Sequence edits in a minibinder against acyl-CoA thioester hydrolase

The target, an acyl-CoA thioester hydrolase, had the sequence: MAEKPSLGETRVRVRYAETDQMGVVYHANYLIWFEVGRVEFIRQLGLDYKSMEREEGCGIAVVDAKVRYRLPARYDDELIVRTQLEAARGAVIRFGYKIVRAVDNVLLCEGETVHVVVGADMKKRALPQKYAERFAAHLIS

The starting minibinder, of 67 residues, had the sequence: SYVERAAREIRRFLRENPHYRLLGLFYDEDEDEVHAILRDEEMGVTFHFIFPASEEGLEDFVRMLRP

Co-folded model of the target and the binder:
């Protein structure tokens, strides 16, 4: 039986539109890849953002982010975005990320995002129980 | 030095992007690397660039910063 992919891994390929004339990716575009990884991580837990908004009336707002770059991503690189849930307490969630080049597993960047759960009124709310339970079961120790 | 060259490129970038702030710029002699730390105050994001003190490293940094 084939080995299952690790939780929190997803693949993206760098598109020409994400790069400058020399094929180098602009530093802010990495945040989009973090979002891709975060959304996929949540889906792998059997959850999704759209259901949380529709059924629970709340969303997850980014309130802080940090990115540390070691090497640039370039046009047509295949990247593995590795996402980890680092903290989930009350209304506050923190994700960690590592982005590696798939061909040689070289680390290109790492980062983290901090989020607050908010309702439609933009006030802080506790993570709904279903989400809190799934997140608690998948925290990095 | 590569730090001085990075500083010039960063000053140019900040003039064009006034919502960014330079938080730190230094040379790590143990690793032979330059560190540049910038914050986008509008997005609330801190970007930390680490690159070799070399022509290739500086070029990569500049292109990542201002493609």
């Amino acid at each position: 039986m084939a080995e299952k992919p690790s939780l929190g891994e997803t693949r993206v390929r760098v598109r020409y539109a994400e790069t400058d004339q020399m094929g180098v990716v602009y530093h802010a575009n990495y945040l989009i890849w973090f979002e891709v990884g975060r959304v996929e991580f949540i889906r792998q837990l059997g959850l999704d953002y759209k259901s949380m908004e529709r059924e629970e009336g709340c969303g997850i707002a980014v309130v802080d982010a940090k990115v540390r770059y070691r090497l640039p991503a370039r046009y047509d690189d295949e990247l593995i975005v590795r996402t980890q849930l680092e903290a989930a307490r009350g209304a506050v969630i923190r994700f960690g990320y590592k982005i590696v080049r798939a061909v040689d597993n070289v680390l290109l960047c790492e980062g983290e995002t901090v989020h607050v759960v908010v309702g439609a009124d933009m006030k802080k709310r506790a993570l709904p129980q279903k989400y809190a339970e799934r997140f608690a079961a998948h925290l990095i120790s | 030095s590569y730090v001085e060259r990075a500083a010039r490129e960063i000053r140019r970038f900040l003039r064009e992007n006034p919502h960014y702030r330079l938080l730190g710029l230094f040379y790590d002699e143990d690793e032979d690397e330059v560190h540049a730390i910038l914050r986008d105050e509008e997005m609330g994001v801190t970007f930390h660039f680490i690159f070799p003190a070399s022509e290739e490293g500086l070029e990569d940094f500049v292109r990542m910063l201002r493609p």

The target site comprised a strand from Asp64 to Tyr69, a helical patch of His27, Ala28, Tyr30 and Leu31, and loops bearing Asp20, Met22, Val24, Tyr26, Pro72 and Arg74. The binder's third strand paired with the target strand, while its second helix lay against His27 and the loops. All structures and outcomes were computed, with no experimental measurements behind them. Below, edited residues belong to the binder and their contact partners to the target.

The first design carried F13Y/R39H. Phe13 had rested on His27, and Arg39 had formed a salt bridge with Asp64. In this variant, the predicted interaction with the target was strengthened. Tyr13 kept His27 and added packing and a hydrogen bond to Tyr26, whereas His39 made no steady contact. The new hydroxyl plausibly outweighed the lost bridge, although the edits were not separated. Both were carried forward.

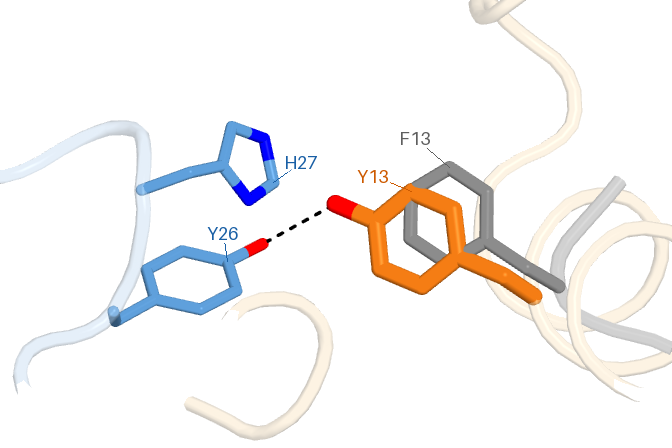
F13Y beside target Tyr26 and His27, with the old side chain gray, the new one orange and target residues blue. These views use one predicted model apiece and draw its polar contacts as dashes; the text goes by what most predictions agree on, which may be fewer bonds.

Y20F/H48Q altered Tyr20, hydrogen-bonded to His27, and His48, which touched Arg68 and paired its backbone with Val67 and Tyr69. Our calculations indicated that the edits disfavored complex formation relative to the best design so far. Gln48 kept the histidine's contacts, but hydrogen bonds to His27 vanished from both position 20 and the backbone of binder Met64, suggesting that the missing hydroxyl mattered.

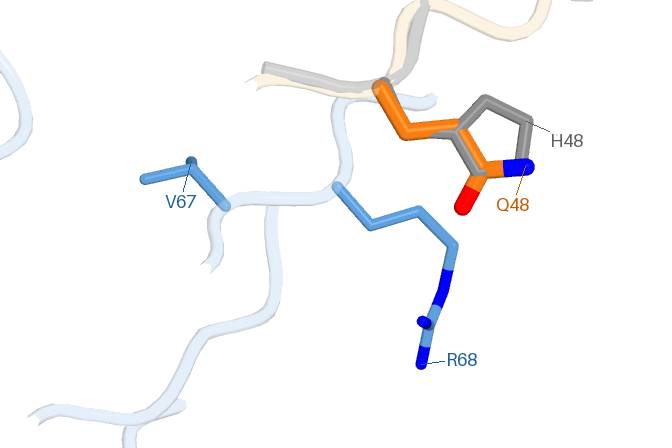
H48Q beside target Val67 and Arg68.

F49Q/M64R replaced two residues packed against His27 and Tyr69, with Met64 also reaching Tyr30 and Pro72. Predicted binding was far lower. Gln49 lost His27, Arg64 lost Tyr30 and Pro72, and the binder shifted, gaining contacts along the target strand while its Tyr13 and Tyr20 stopped packing against His27. Polar side chains probably suited this largely aromatic surface poorly.

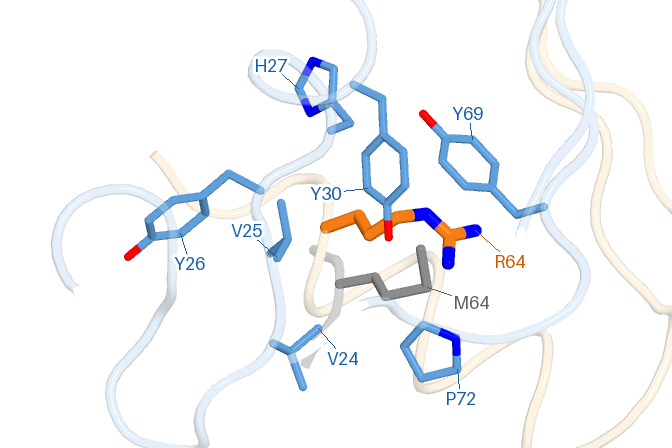
M64R among target His27, Tyr30, Tyr69 and Pro72.

D60N removed the charge from Asp60, which touched Pro72 and formed a salt bridge with Arg74. The modelled interaction was essentially preserved, and the edit was not adopted. Asn60 stayed against Pro72 and hydrogen-bonded to Arg74, so the charge appeared dispensable.

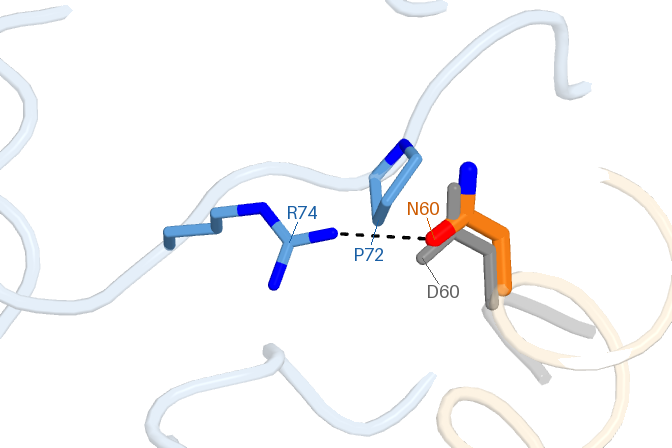
D60N beside target Pro72 and Arg74.

M64V/R66A shortened Met64, lodged among His27, Tyr30, Tyr69 and Pro72, and Arg66, which grazed Asp20 and Tyr26. The pair was calculated to disfavor complex formation strongly. Val64 retained the backbone bonds to His27 but reached neither Tyr30 nor Tyr69, and Ala66 only brushed Tyr26. Binder Glu33 lost a salt bridge to Arg70, while binder Leu65 gained a backbone hydrogen bond to His27. The short, branched valine may have left the pocket underfilled.

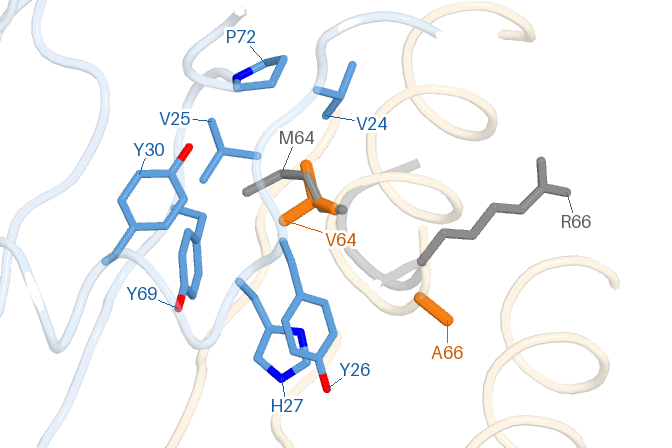
M64V/R66A with target Tyr26, His27, Tyr30, Tyr69 and Pro72.

G44A/D60S changed Gly44, backbone-bonded to Ala65, and Asp60, the partner of Arg74. Expected binding was about steady, and neither edit was kept. Ala44 maintained the strand pairing, and Ser60 touched Pro72 without the salt bridge, again implying that the bridge contributed little.

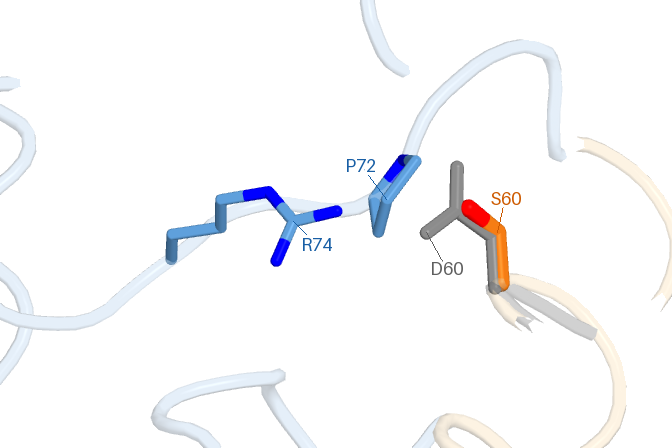
D60S beside target Pro72 and Arg74.

F49E/L65E placed acids at Phe49, which lay against His27 and Tyr69, and Leu65, which skimmed Tyr26 and His27. The predicted interaction was greatly weakened. No reliable binding arrangement emerged, so new contacts could not be assigned. Burying a carboxylate in place of an aromatic ring was a likely cost, though Glu65 may have contributed.

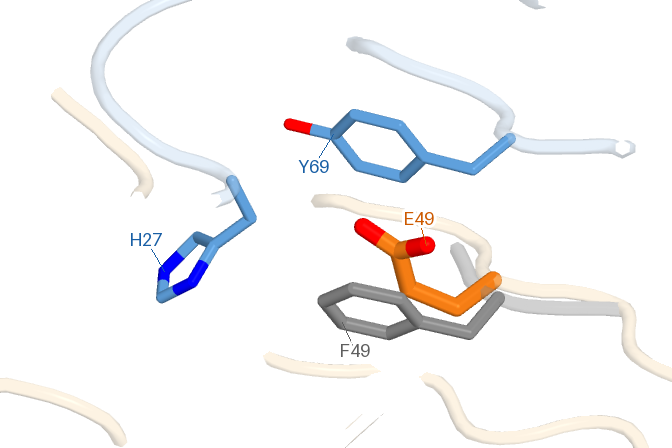
F49E superimposed on the earlier design's pose, with target His27 and Tyr69.

T46I/P67L involved Thr46, backbone-paired with Ala65 and Val67, and the terminal Pro67, which rested on Tyr26. Our calculations indicated that these edits disfavored the complex. Ile46 kept the pairing and added contact with Lys66, while Leu67 lay against Asp20 instead of Tyr26. Exchanging an aromatic neighbor for an acid may have been a poor trade for a nonpolar residue.

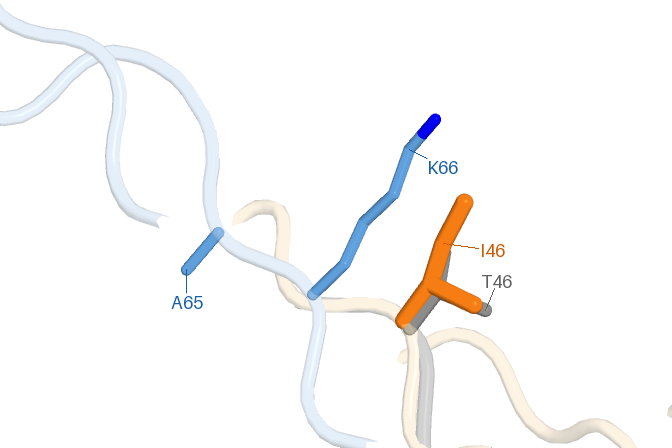
T46I beside target Ala65 and Lys66.

A53P/R66F changed two loop residues: Ala53, without a steady target contact, and Arg66, at the fringe of Asp20 and Tyr26. Predicted binding was higher, and this became the best design so far. Pro53 made no lasting contact and Phe66 scarcely met Tyr26, but the backbone of binder Leu65 gained a hydrogen bond to His27. Because that bond had also appeared with M64V/R66A, the contacts did not fully explain the gain; loop stiffening by proline was one possibility.

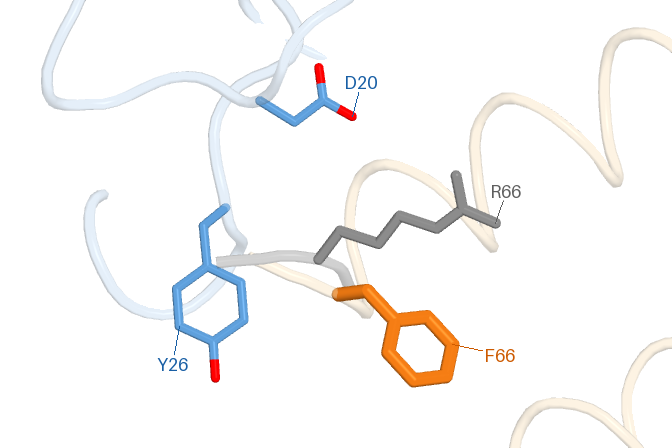
R66F near target Asp20 and Tyr26.

H48Y enlarged His48, the strand residue lying against Arg68. The computed interaction was roughly preserved, and histidine was retained. Tyr48 kept the backbone pairing and added packing with Lys66 and Val67, which apparently brought little benefit.

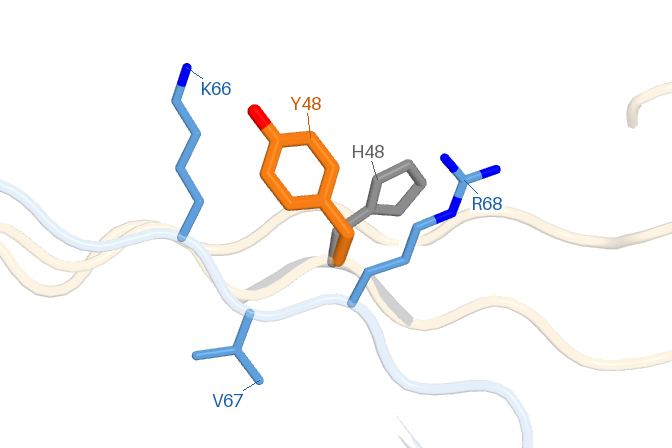
H48Y beside target Lys66, Val67 and Arg68.

I50L altered Ile50, which touched Arg68 and was backbone-bonded to Tyr69. The edit was calculated to be about neutral toward complex formation and was set aside. Leu50 kept the bond and leaned on Arg70 instead, seemingly an even exchange between arginines.

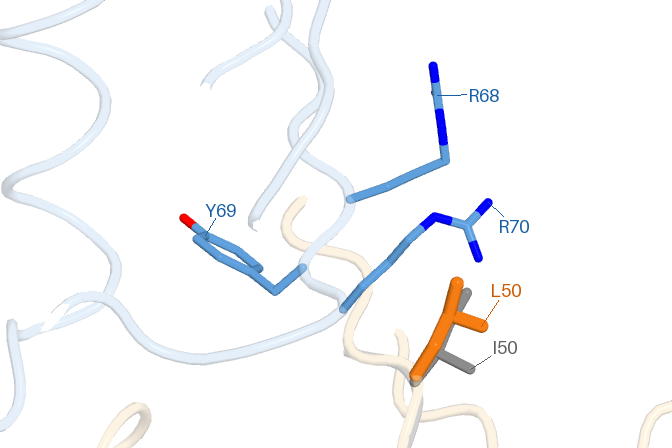
I50L beside target Arg68, Tyr69 and Arg70.

R63H replaced Arg63, which formed a salt bridge with Asp20 and lay against Met22 and Val24. Predicted binding was higher, and the edit was carried forward. His63 retained both hydrophobic neighbors while hydrogen-bonding to Asp20 and packing against it. A compact polar ring probably fitted this target loop better than a long, flexible cation.

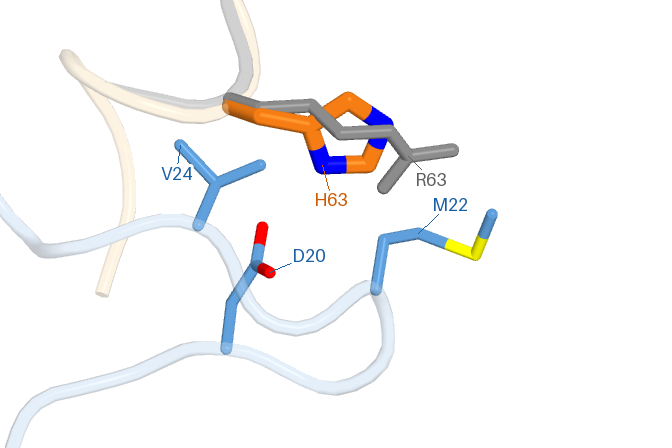
R63H beside target Asp20, Met22 and Val24.

F47Q/H48N changed Phe47, which contacted His27, Ala28, Leu31, Val67 and Tyr69, and His48, beside Arg68. The modelled interaction was greatly weakened, and the binder could not be placed with confidence. Losing the ring that spanned the target's helix and strand was the likeliest cause, although Asn48 was not examined alone.

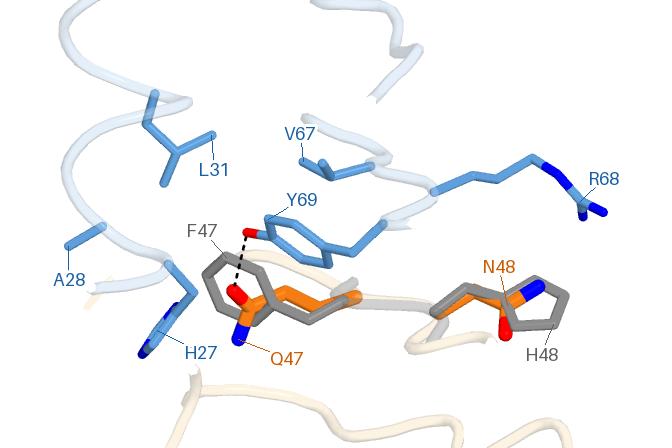
F47Q/H48N with target His27, Ala28, Leu31, Val67, Arg68 and Tyr69.

P67Y exchanged the proline resting on Tyr26 for an aromatic residue. Our calculations indicated that it disfavored complex formation. Tyr67 still touched Tyr26 and added a hydrogen bond to the Ala17 backbone, so the contacts did not explain the decline. Together with the P67L design, this hinted that proline's compact rigidity was useful.

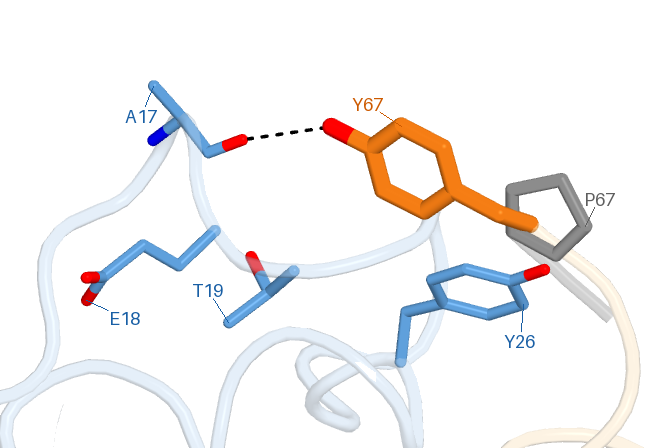
P67Y near target Ala17, Glu18, Thr19 and Tyr26.

V45P/M64L altered Val45, against Leu31 and Ala65, and Met64, against Tyr30, Tyr69 and Pro72. Expected binding was lower. Both replacements kept these contacts, but binder Gly44 lost its backbone bond to Ala65 and binder Phe47 lost Ala28. Proline may have distorted the strand, though a cost from leucine could not be excluded.

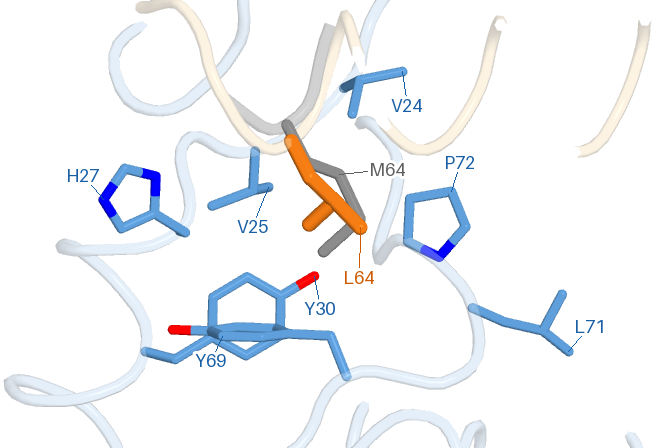
M64L among target His27, Tyr30, Tyr69 and Pro72.

D60S/H63Y changed Asp60, paired with Arg74, and His63, bonded to Asp20. The predicted interaction was weakened. Ser60 lost the salt bridge, and Tyr63 kept Met22 and Val24 but no longer engaged Asp20. Since D60S had been tolerated earlier, the bulkier tyrosine was the more probable cause.

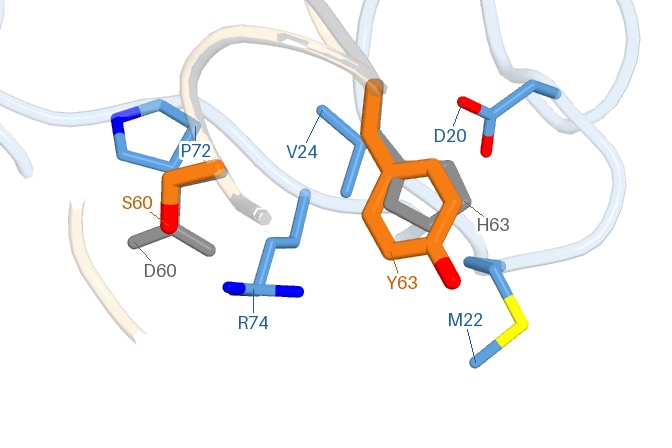
D60S/H63Y with target Asp20, Met22, Val24, Pro72 and Arg74.

V45I/D60I put isoleucine at Val45, beside Leu31 and Ala65, and at Asp60, beside Pro72 and Arg74. The pair was calculated to disfavor the complex. Both positions kept their packing, but the salt bridge disappeared and binder Phe47 lost Ala28. Crowding at position 45 or a nonpolar group near Arg74 could have been responsible.

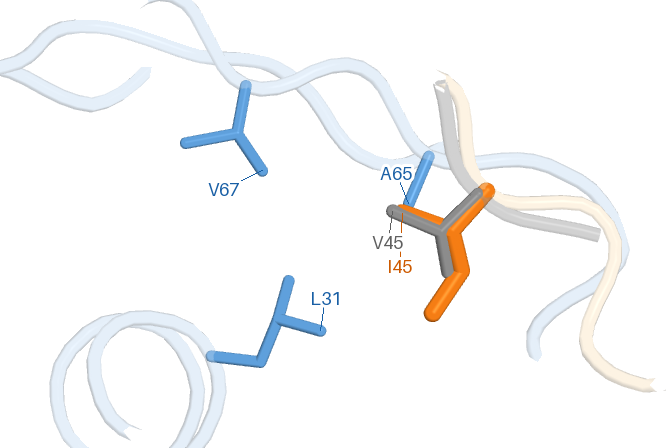
V45I beside target Leu31, Ala65 and Val67.

D60I/M64F replaced the partner of Arg74 and the methionine lying against Tyr30, Tyr69 and Pro72. Computed binding was lower. Ile60 lacked the salt bridge, and although Phe64 added packing with His27 and Leu71, binder Tyr13 and Leu65 lost contacts with His27 and binder Phe47 lost Ala28. The rigid ring may have displaced its neighbors, but Ile60 might also have contributed.

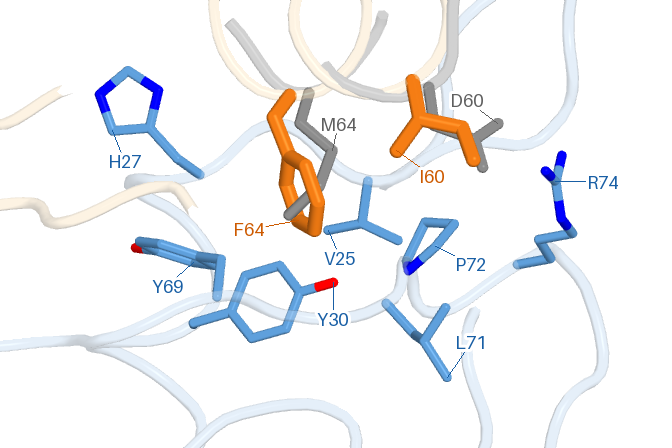
D60I/M64F with target His27, Tyr30, Tyr69, Leu71, Pro72 and Arg74.

Y20E/L65W altered Tyr20 and Leu65, both hydrogen-bonded to His27, the latter through its backbone. The predicted interaction was greatly weakened. Glu20 made no steady contact, and Trp65 lay against His27 without the bond. Binder Tyr13 also lost its hydrogen bond to Tyr26, and binder Phe47 and His63 lost some packing, suggesting that disruption around His27 spread across the interface.

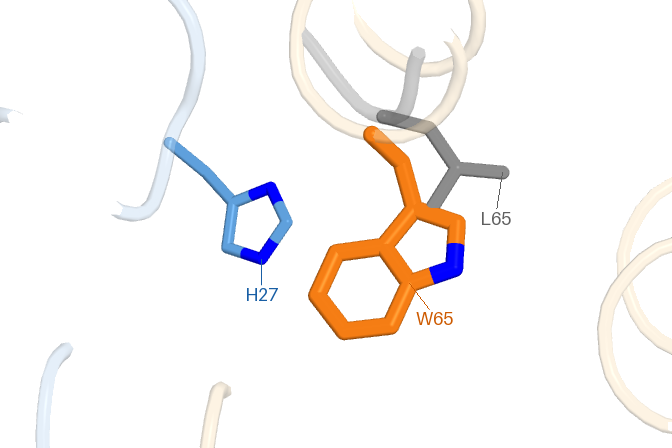
L65W beside target His27.

The best design overall combined F13Y/R39H/A53P/R63H/R66F. It had a confidently modelled interface and was predicted to bind far better than the start. Its sequence was: SYVERAAREIRRYLRENPHYRLLGLFYDEDEDEVHAILHDEEMGVTFHFIFPPSEEGLEDFVHMLFP

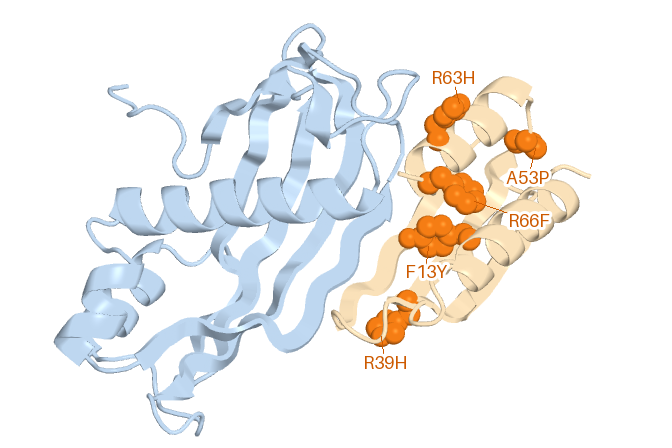
The final complex, with the target pale blue, the binder pale orange and side chains differing from the start as orange spheres.

Overall, the predictions favored a binder strand, residues 44 to 50, paired with target Ala65, Val67 and Tyr69, and a hydrophobic center of binder Val45, Phe47, Phe49 and the long, flexible Met64. Around it, they favored binder tyrosines at 13 and 20 to hydrogen-bond with target Tyr26 and His27, histidine at 63 for target Asp20, and proline at 67 against target Tyr26. Binder Pro53 and Phe66 helped as a pair, while positions 48, 50 and 60 tolerated tyrosine, leucine and small polar residues, respectively. Largely on the evidence of paired edits, the predictions argued against polar or charged residues in the center, proline within the strand, replacement of Met64, and loss of the hydrogen bonds surrounding target His27.